Side-chain swaps in a minibinder against a Fusobacterium phage tail assembly protein

The target is a phage tail assembly protein from Fusobacterium, or possibly one domain of it. Its site combines a loop with a helical surface where hydrophobic and charged side chains lie close together.

Target sequence: MIKLSKTYNFGGKEYDELDLNLDELTGTDLLQCEKEFKMRCKDRAAVKELEDAWAVTVAAYALKVKYGDLLTLKAPDYLKVVNQTRLFLSSGWEDEKKKLAEKEEITTA

Starting sequence of the 68-residue binder: SYAMFRFYIKLYHILRAKVLAGEVQREEALRTLEAIKRQGIRYVETDRERREFFREYRRVLRAIRAAQ

Modelled complex:
Amino acid sequence: MIKLSKTYNFGGKEYDELDLNLDELTGTDLLQCEKEFKMRCKDRAAVKELEDAWAVTVAAYALKVKYGDLLTLKAPDYLKVVNQTRLFLSSGWEDEKKKLAEKEEITTA
Amino acid sequence: SYAMFRFYIKLYHILRAKVLAGEVQREEALRTLEAIKRQGIRYVETDRERREFFREYRRVLRAIRAAQ
Repeated sequence: MIKLSKTYNFGGKEYDELDLNLDELTGTDLLQCEKEFKMRCKDRAAVKELEDAWAVTVAAYALKVKYGDLLTLKAPDYLKVVNQTRLFLSSGWEDEKKKLAEKEEITTA
Repeated sequence: SYAMFRFYIKLYHILRAKVLAGEVQREEALRTLEAIKRQGIRYVETDRERREFFREYRRVLRAIRAAQ
């Protein structure tokens, strides 16, 4: 749950916090986010994860708000949403590699 | 935060892998590398983190130069 610095109105609803629950997203959801990202950022960087637009696309999809709504967030609120999304999307990859490396170290006695 | 620092280190690794695989043009790789640095530097908090951050930067830069 992300507490916001003020109340926002997105699509006629008021928000003073956002329930950014990315755990419920499926592979189909992420493929749809990929389609939306490609349409929005035709000249994207070599590393998609570097682009705010990717994180914002995924967050908007999960929250069921417009991409443009998230761009109206004040900077502290915006960065909370973007950074949490980025960390979630990267967590399985990096944490799993760390876990495997630690496991191998334990077994090399 | 340390988690955000690690996120940008991961981006250096991803870019390096793409450069070594020949998946990125030199100019695009250089622009992306500088963007990772510009965004990530704000999450560098200790001397150890600074050394790692710029070591990884240099590793990517070397890979870009070697791919040419």

In the starting model, binder helix 1 runs from target Asn83, Arg86 and Leu87, past Ser90, Trp93, Glu49 and Leu50, to the loop residues Ala46 and Val47. Helix 2 also meets this loop and Leu50. All structures and binding effects described here are computed, with none measured in the laboratory. Each variant is compared with the parent sequence, meaning the best design up to that point.

With arginine in place of Gln39 in helix 2, the binder's hold on the target is predicted to stay about the same. Glutamine only grazes target Leu50 and Arg86. Arginine rests against Leu50 and hydrogen-bonds to its backbone, but also brings a positive charge near Arg86, which may cancel the benefit. The swap is not kept.

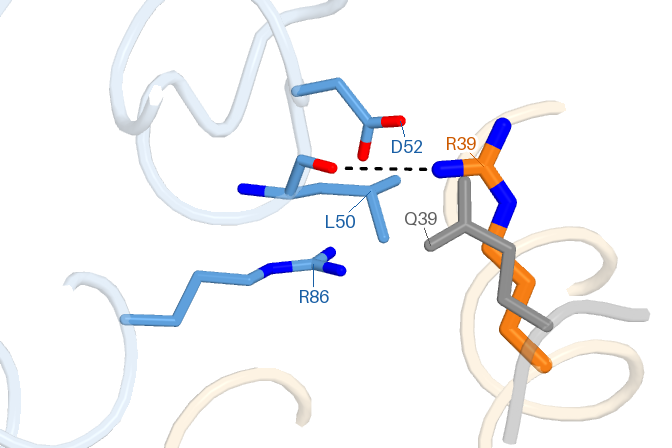
Arginine (orange) in place of binder Gln39 (gray), with target Leu50, Asp52 and Arg86 in blue. Only one of the repeated predictions is pictured each time, with dashes for its possible hydrogen bonds; the text follows the consensus of the predictions, so the two can differ.

Following the introduction of isoleucine in place of Phe7 in helix 1, the complex shows impaired predicted binding. The phenyl ring lies against target Arg86 and Ser90, whereas the variant cannot be placed reliably on the target. A flat ring plausibly covers this surface better than a shorter, branched side chain, and Phe7 stays.

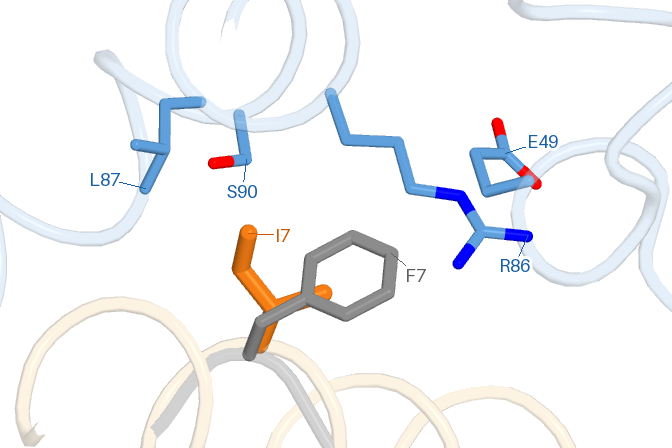
Isoleucine in place of binder Phe7, with target Glu49, Arg86, Leu87 and Ser90.

For glutamate in place of Phe7 and leucine in place of Lys10, both in helix 1, predicted affinity is compromised. In the parent sequence, Lys10 adds to the ring's packing by touching target Ser90 and Trp93 and hydrogen-bonding to the Ser90 backbone, which a leucine side chain cannot do. The variant has no dependable bound model, and the loss cannot be divided between the swaps. Neither is kept.

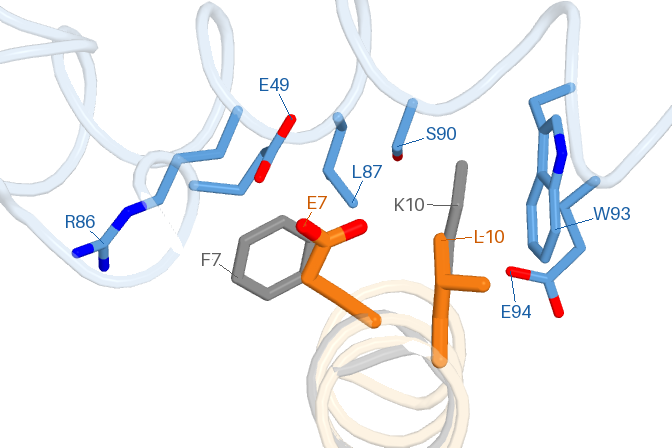
Glutamate and leucine in place of binder Phe7 and Lys10, laid onto the parent pose, with target Arg86, Ser90, Trp93 and Glu94.

With methionine in place of Lys18 in helix 1, the binder's hold is expected to loosen. Both side chains lie against target Ala46. Elsewhere, binder Gln39 gains contact with target Leu50, while binder Leu11 loses contact with target Glu49. These shifts do not clearly explain the result, and Lys18 stays.

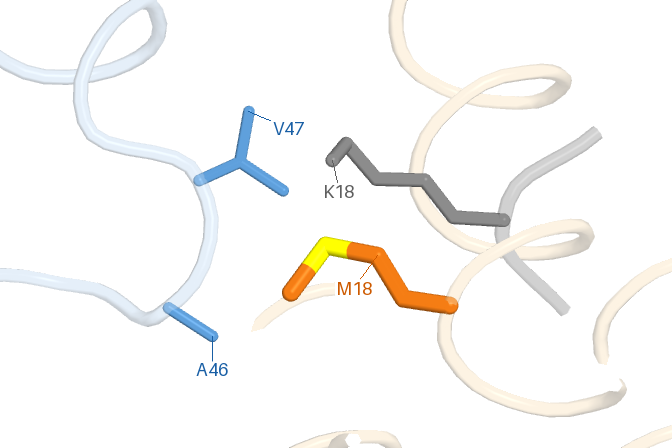
Methionine in place of binder Lys18, with target Ala46 and Val47.

Once phenylalanine is in place of Tyr8 in helix 1 and glutamate in place of Gln39 in helix 2, the complex shows improved predicted binding. Without the hydroxyl, position 8 loses its hydrogen bond to target Arg86 and only brushes that residue and Leu50. Glu39 turns a marginal contact with Arg86 into a salt bridge, although it lies near the like charge of target Asp52. The new charge pair may outweigh these costs, but this comparison alone does not separate the swaps. Both enter the parent sequence.

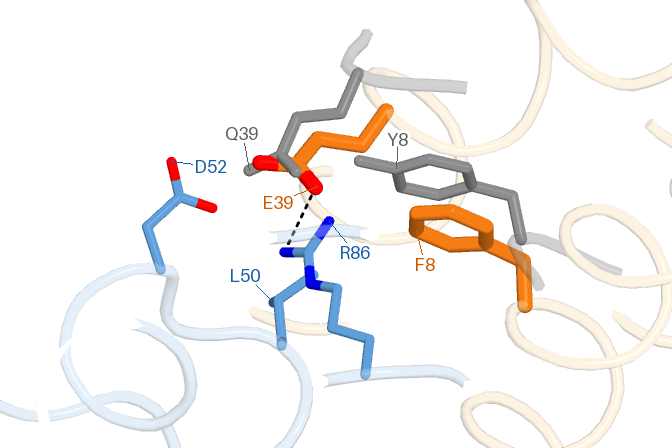
Phenylalanine and glutamate in place of binder Tyr8 and Gln39, with target Leu50, Asp52 and Arg86.

For aspartate in place of Phe7 and valine in place of Phe8, predicted affinity is severely compromised. Phe7 had covered target Arg86 and Ser90, with Phe8 at the fringe of Leu50 and Arg86, and the variant has no trustworthy bound arrangement. Removing neighboring rings from helix 1 probably strips away too much packing surface. Both phenylalanines remain.

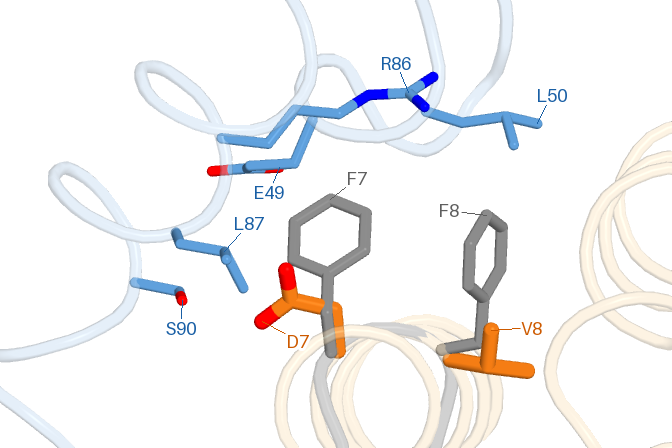
Aspartate and valine in place of binder Phe7 and Phe8, laid onto the parent pose, with target Leu50, Arg86 and Ser90.

With lysine in place of both Ile14 in helix 1 and Glu28 in helix 2, the binder's hold is predicted to tighten. Ile14 touches only target Val47, whereas Lys14 also reaches Trp93 and forms a salt bridge with Glu49. Position 28 still rests on target Ala46, but its hydrogen bond moves from the backbone of Ala46 to that of Arg44. Lysine offers a long hydrocarbon stem and a charged, hydrogen-donating tip, which seem to suit both places. Their separate contributions are unresolved, and both swaps are carried forward.

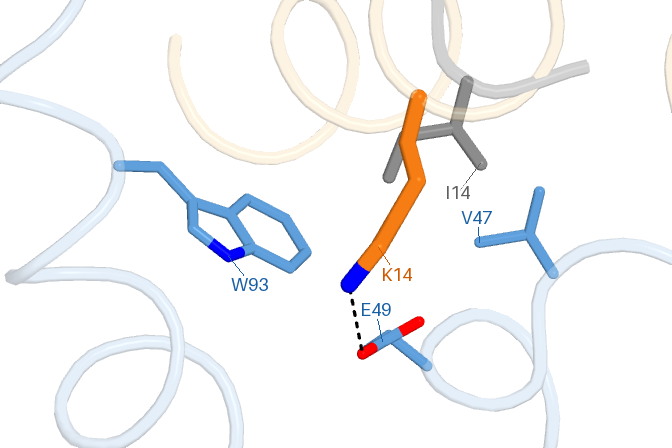
Lysine in place of binder Ile14, with target Val47, Glu49 and Trp93.

Following the introduction of methionine in place of Ile36 in helix 2, computed binding improves. Isoleucine meets target Leu50 alone, while methionine spans Val47 and Leu50, suggesting that a longer, flexible chain fits this hydrophobic patch better. Binder Lys28 also gains a hydrogen bond to the target Asp43 backbone. Against this, binder Phe7 loses a contact with target Glu49, and binder Thr32 a hydrogen bond to the target Ala46 backbone. Met36 joins the parent sequence.

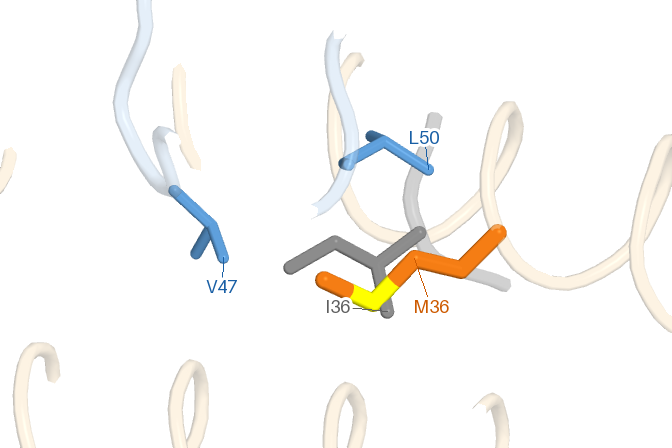
Methionine in place of binder Ile36, with target Val47 and Leu50.

For alanine in place of Lys10 and methionine in place of Leu11, in helix 1, modelled affinity falls. In the current parent sequence, Lys10 lies along target Trp93 and forms a salt bridge with Glu94, and alanine maintains neither. Met11 preserves leucine's contacts with target Glu49 and Leu50, but binder Lys14 loses its salt bridge to Glu49 and its contact with Trp93. The lost lysine interactions are a plausible cause, though neither swap is tested alone. Both are set aside.

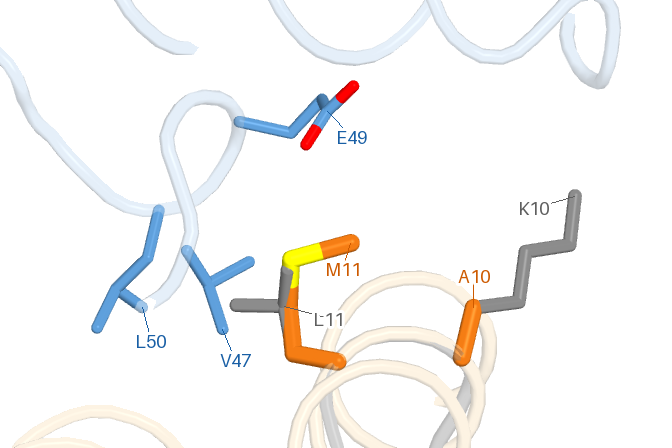
Alanine and methionine in place of binder Lys10 and Leu11, with the parent laid onto the new pose beside target Val47, Glu49 and Leu50.

With threonine in place of Arg6 in helix 1, the binder's hold is expected to change little. Although Arg6 pairs with target Glu94 in the starting model, it has no persistent partner in the parent sequence, and threonine finds none either. Arg6 is retained.

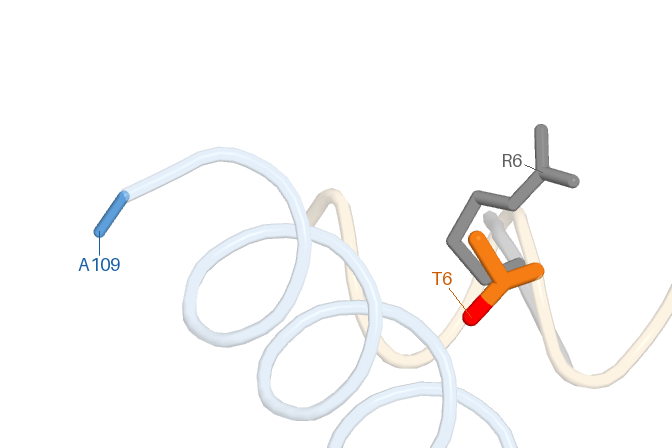
Threonine in place of binder Arg6, with target Ala109.

Once tryptophan is in place of Phe7, the complex shows impaired predicted binding. The larger ring keeps contact with target Arg86 and reaches Glu49 and Leu87, but leaves Ser90, and binder Leu11 parts from Glu49. Taken with the isoleucine result, this suggests a space suited to the size and shape of a phenyl ring. Phe7 stays.

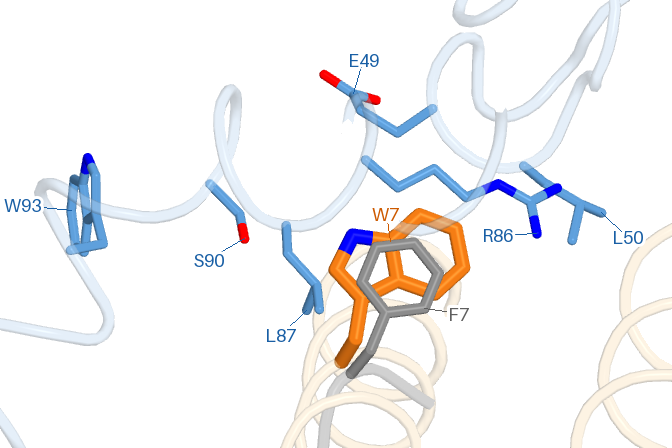
Tryptophan in place of binder Phe7, with target Glu49, Arg86, Leu87 and Ser90.

For aspartate in place of Glu56 in helix 3, predicted affinity is essentially unaltered. Neither residue makes lasting contact with the target, and the swap preserves the negative charge. The parent sequence stands.

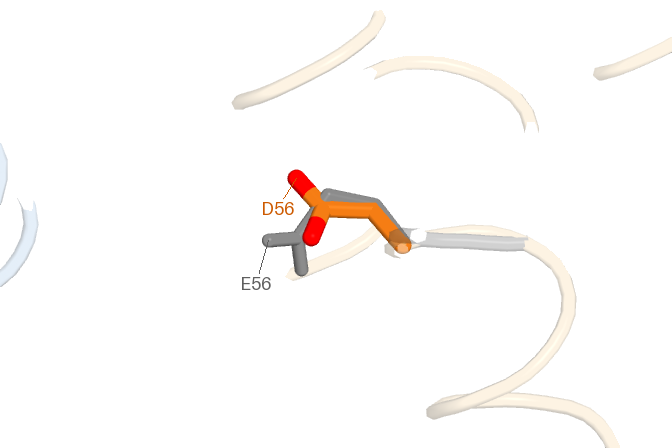
Aspartate in place of binder Glu56, with the parent laid onto the new pose and no target residue near enough to draw.

With isoleucine in place of both Lys18 in helix 1 and Glu52 in helix 3, the predicted hold remains about the same. Either side chain at position 18 only skims target Ala46 and Val47, and position 52 stays out of steady contact. Binder Thr32 gains packing with target Ala45 and a hydrogen bond to the Ala46 backbone. Meanwhile, binder Lys14 loses packing with target Glu49, binder Lys28 loses its bond to target Asp43, and binder Arg6 nears the like charge of target Lys97. These changes may offset one another, and neither swap is kept.

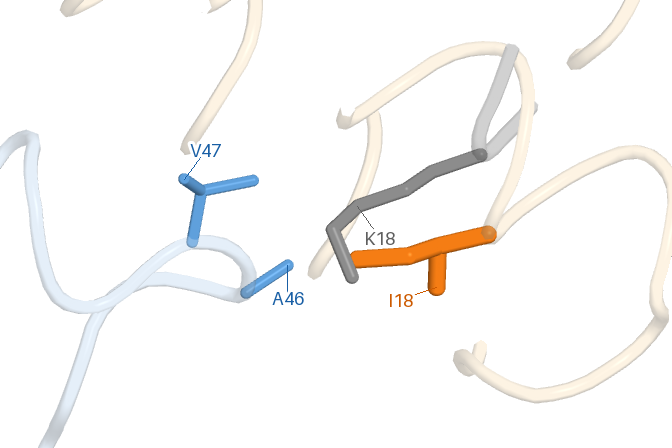
Isoleucine in place of binder Lys18, with target Ala46 and Val47.

Following the introduction of tyrosine in place of Lys28 in helix 2, computed binding weakens. Lysine lies along target Arg44 and Ala46 and hydrogen-bonds to the Asp43 backbone, whereas tyrosine scarcely meets Asp43 and Ala46. The rigid ring appears less able to follow the loop, and a regained contact between binder Phe7 and target Glu49 does not compensate. Lys28 stays.

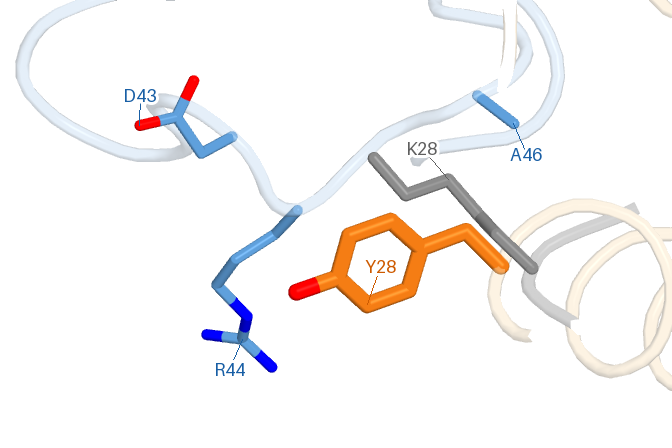
Tyrosine in place of binder Lys28, with target Asp43, Arg44 and Ala46.

For tyrosine in place of Thr32 and phenylalanine in place of Ala35, both in helix 2, predicted affinity drops sharply. Thr32 sits against target Ala46, and Ala35 just reaches Leu50. Large rings here may crowd the helix away from the target, but the variant yields no reliable complex in which to check this. Neither swap is adopted.

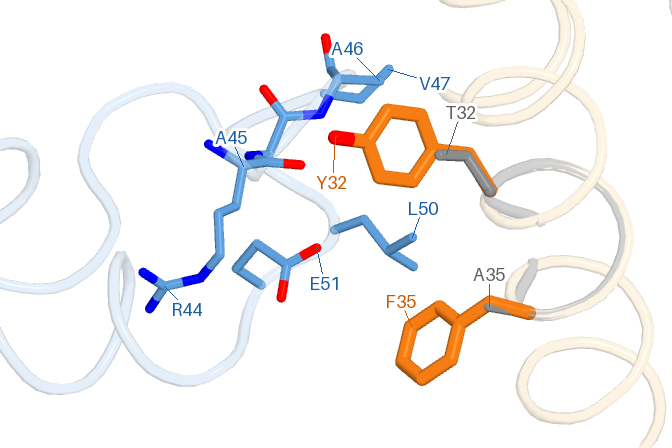
Tyrosine and phenylalanine in place of binder Thr32 and Ala35, laid onto the parent pose, with target Ala45, Ala46, Val47 and Leu50.

With isoleucine in place of Lys28, the binder's hold is predicted to loosen. Of lysine's contacts with target Asp43, Arg44 and Ala46, only a faint touch on Ala46 survives, and binder Lys14 also loses contact with target Trp93. As with tyrosine, the loop seems to prefer a long, flexible hydrogen-bond donor. The swap is set aside.

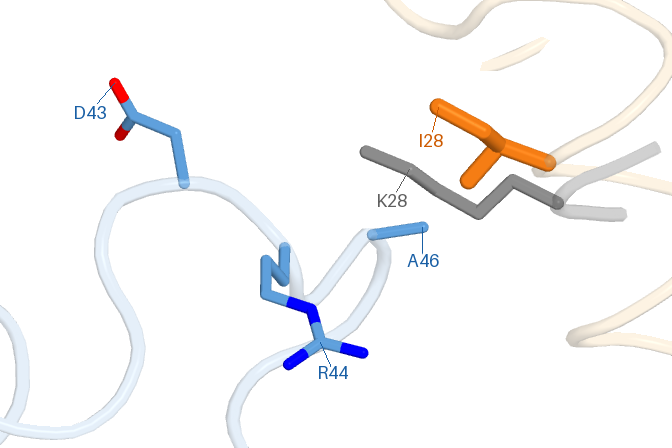
Isoleucine in place of binder Lys28, with target Asp43, Arg44 and Ala46.

Once tyrosine is in place of Lys28 and tryptophan in place of Glu39, the complex shows greatly impaired predicted binding. Helix 2 gives up the side chains that bond to the target Asp43 backbone and pair with target Arg86, and the variant's position on the target is uncertain. The loss exceeds that for Tyr28 alone, so Trp39 likely adds a penalty through its bulk, its lack of charge or both. The parent sequence stands.

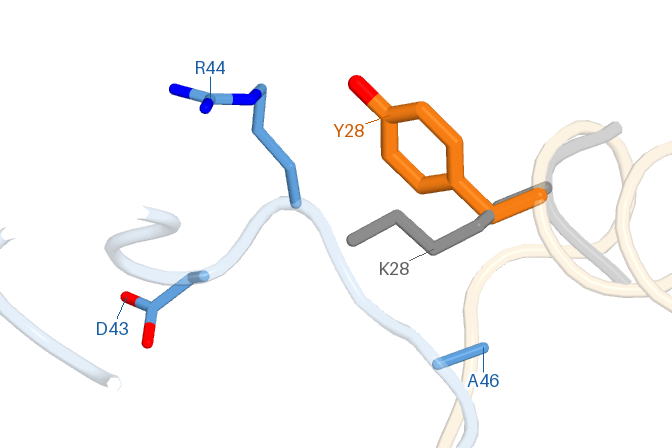
Tyrosine in place of binder Lys28, laid onto the parent pose, with target Asp43, Arg44 and Ala46.

For glutamine in place of Glu39, predicted affinity is compromised. Restoring the starting residue replaces the salt bridge to target Arg86 with a hydrogen bond. It also removes the like charge near target Asp52, and binder Phe7 regains contact with target Glu49, but these changes do not make up the difference. This variant isolates position 39 and supports a benefit from its negative charge, so Glu39 stays.

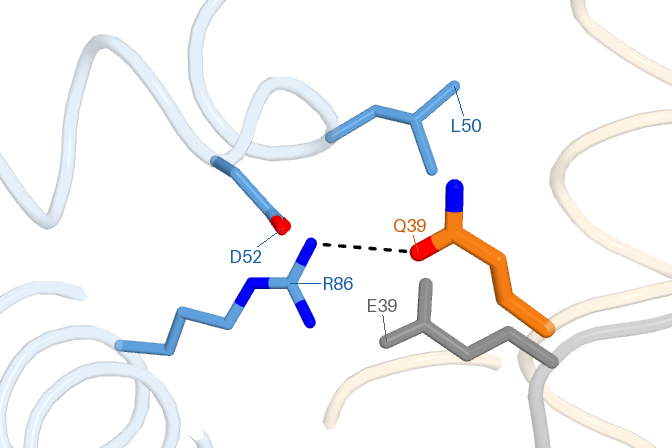
Glutamine in place of binder Glu39, with target Leo50, Asp52 and Arg86.

The best design overall carries Phe8, Lys14, Lys28, Met36 and Glu39. Its predicted binding is far better than that of the starting design, and its interface is modelled with confidence.

Final sequence: SYAMFRFFIKLYHKLRAKVLAGEVQREKALRTLEAMKREGIRYVETDRERREFFREYRRVLRAIRAAQ

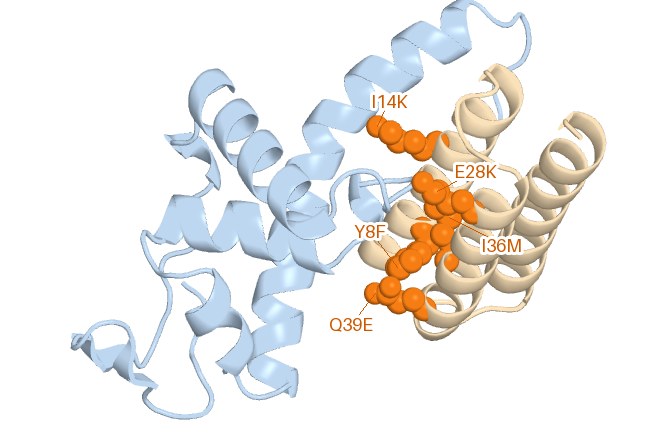
The whole final complex, with the target pale blue, the binder pale orange and the side chains that differ from the start as orange spheres.

The predictions favor a binder with closely fitted hydrophobic side chains bordered by matching charges. Phenylalanine at position 7 covers target Arg86 and Ser90, and methionine at 36 spans Val47 and Leu50, supported by binder Leu11 and Leu15. Lysines at 10 and 14 lie against target Trp93 and pair with Glu94 and Glu49, respectively, although each is varied only alongside another swap. Single swaps support lysine at 28, which reaches the backbone of the target loop, and glutamate at 39, opposite Arg86. Binder Ala3, Met4 and Tyr43 near target Asn83 and Leu87, and binder Val24 on target Ala46, complete the modelled interface but are untested.

The predictions disfavor a branched or larger residue at 7, tyrosine or isoleucine at 28, glutamine in place of the acid at 39 and, for unclear reasons, methionine at 18. Paired swaps that put an acid at 7 or bulky rings at 32 and 35 also fare poorly. The swaps tried at positions 6, 52 and 56, which lack steady target contacts in the final design, bring no predicted gain.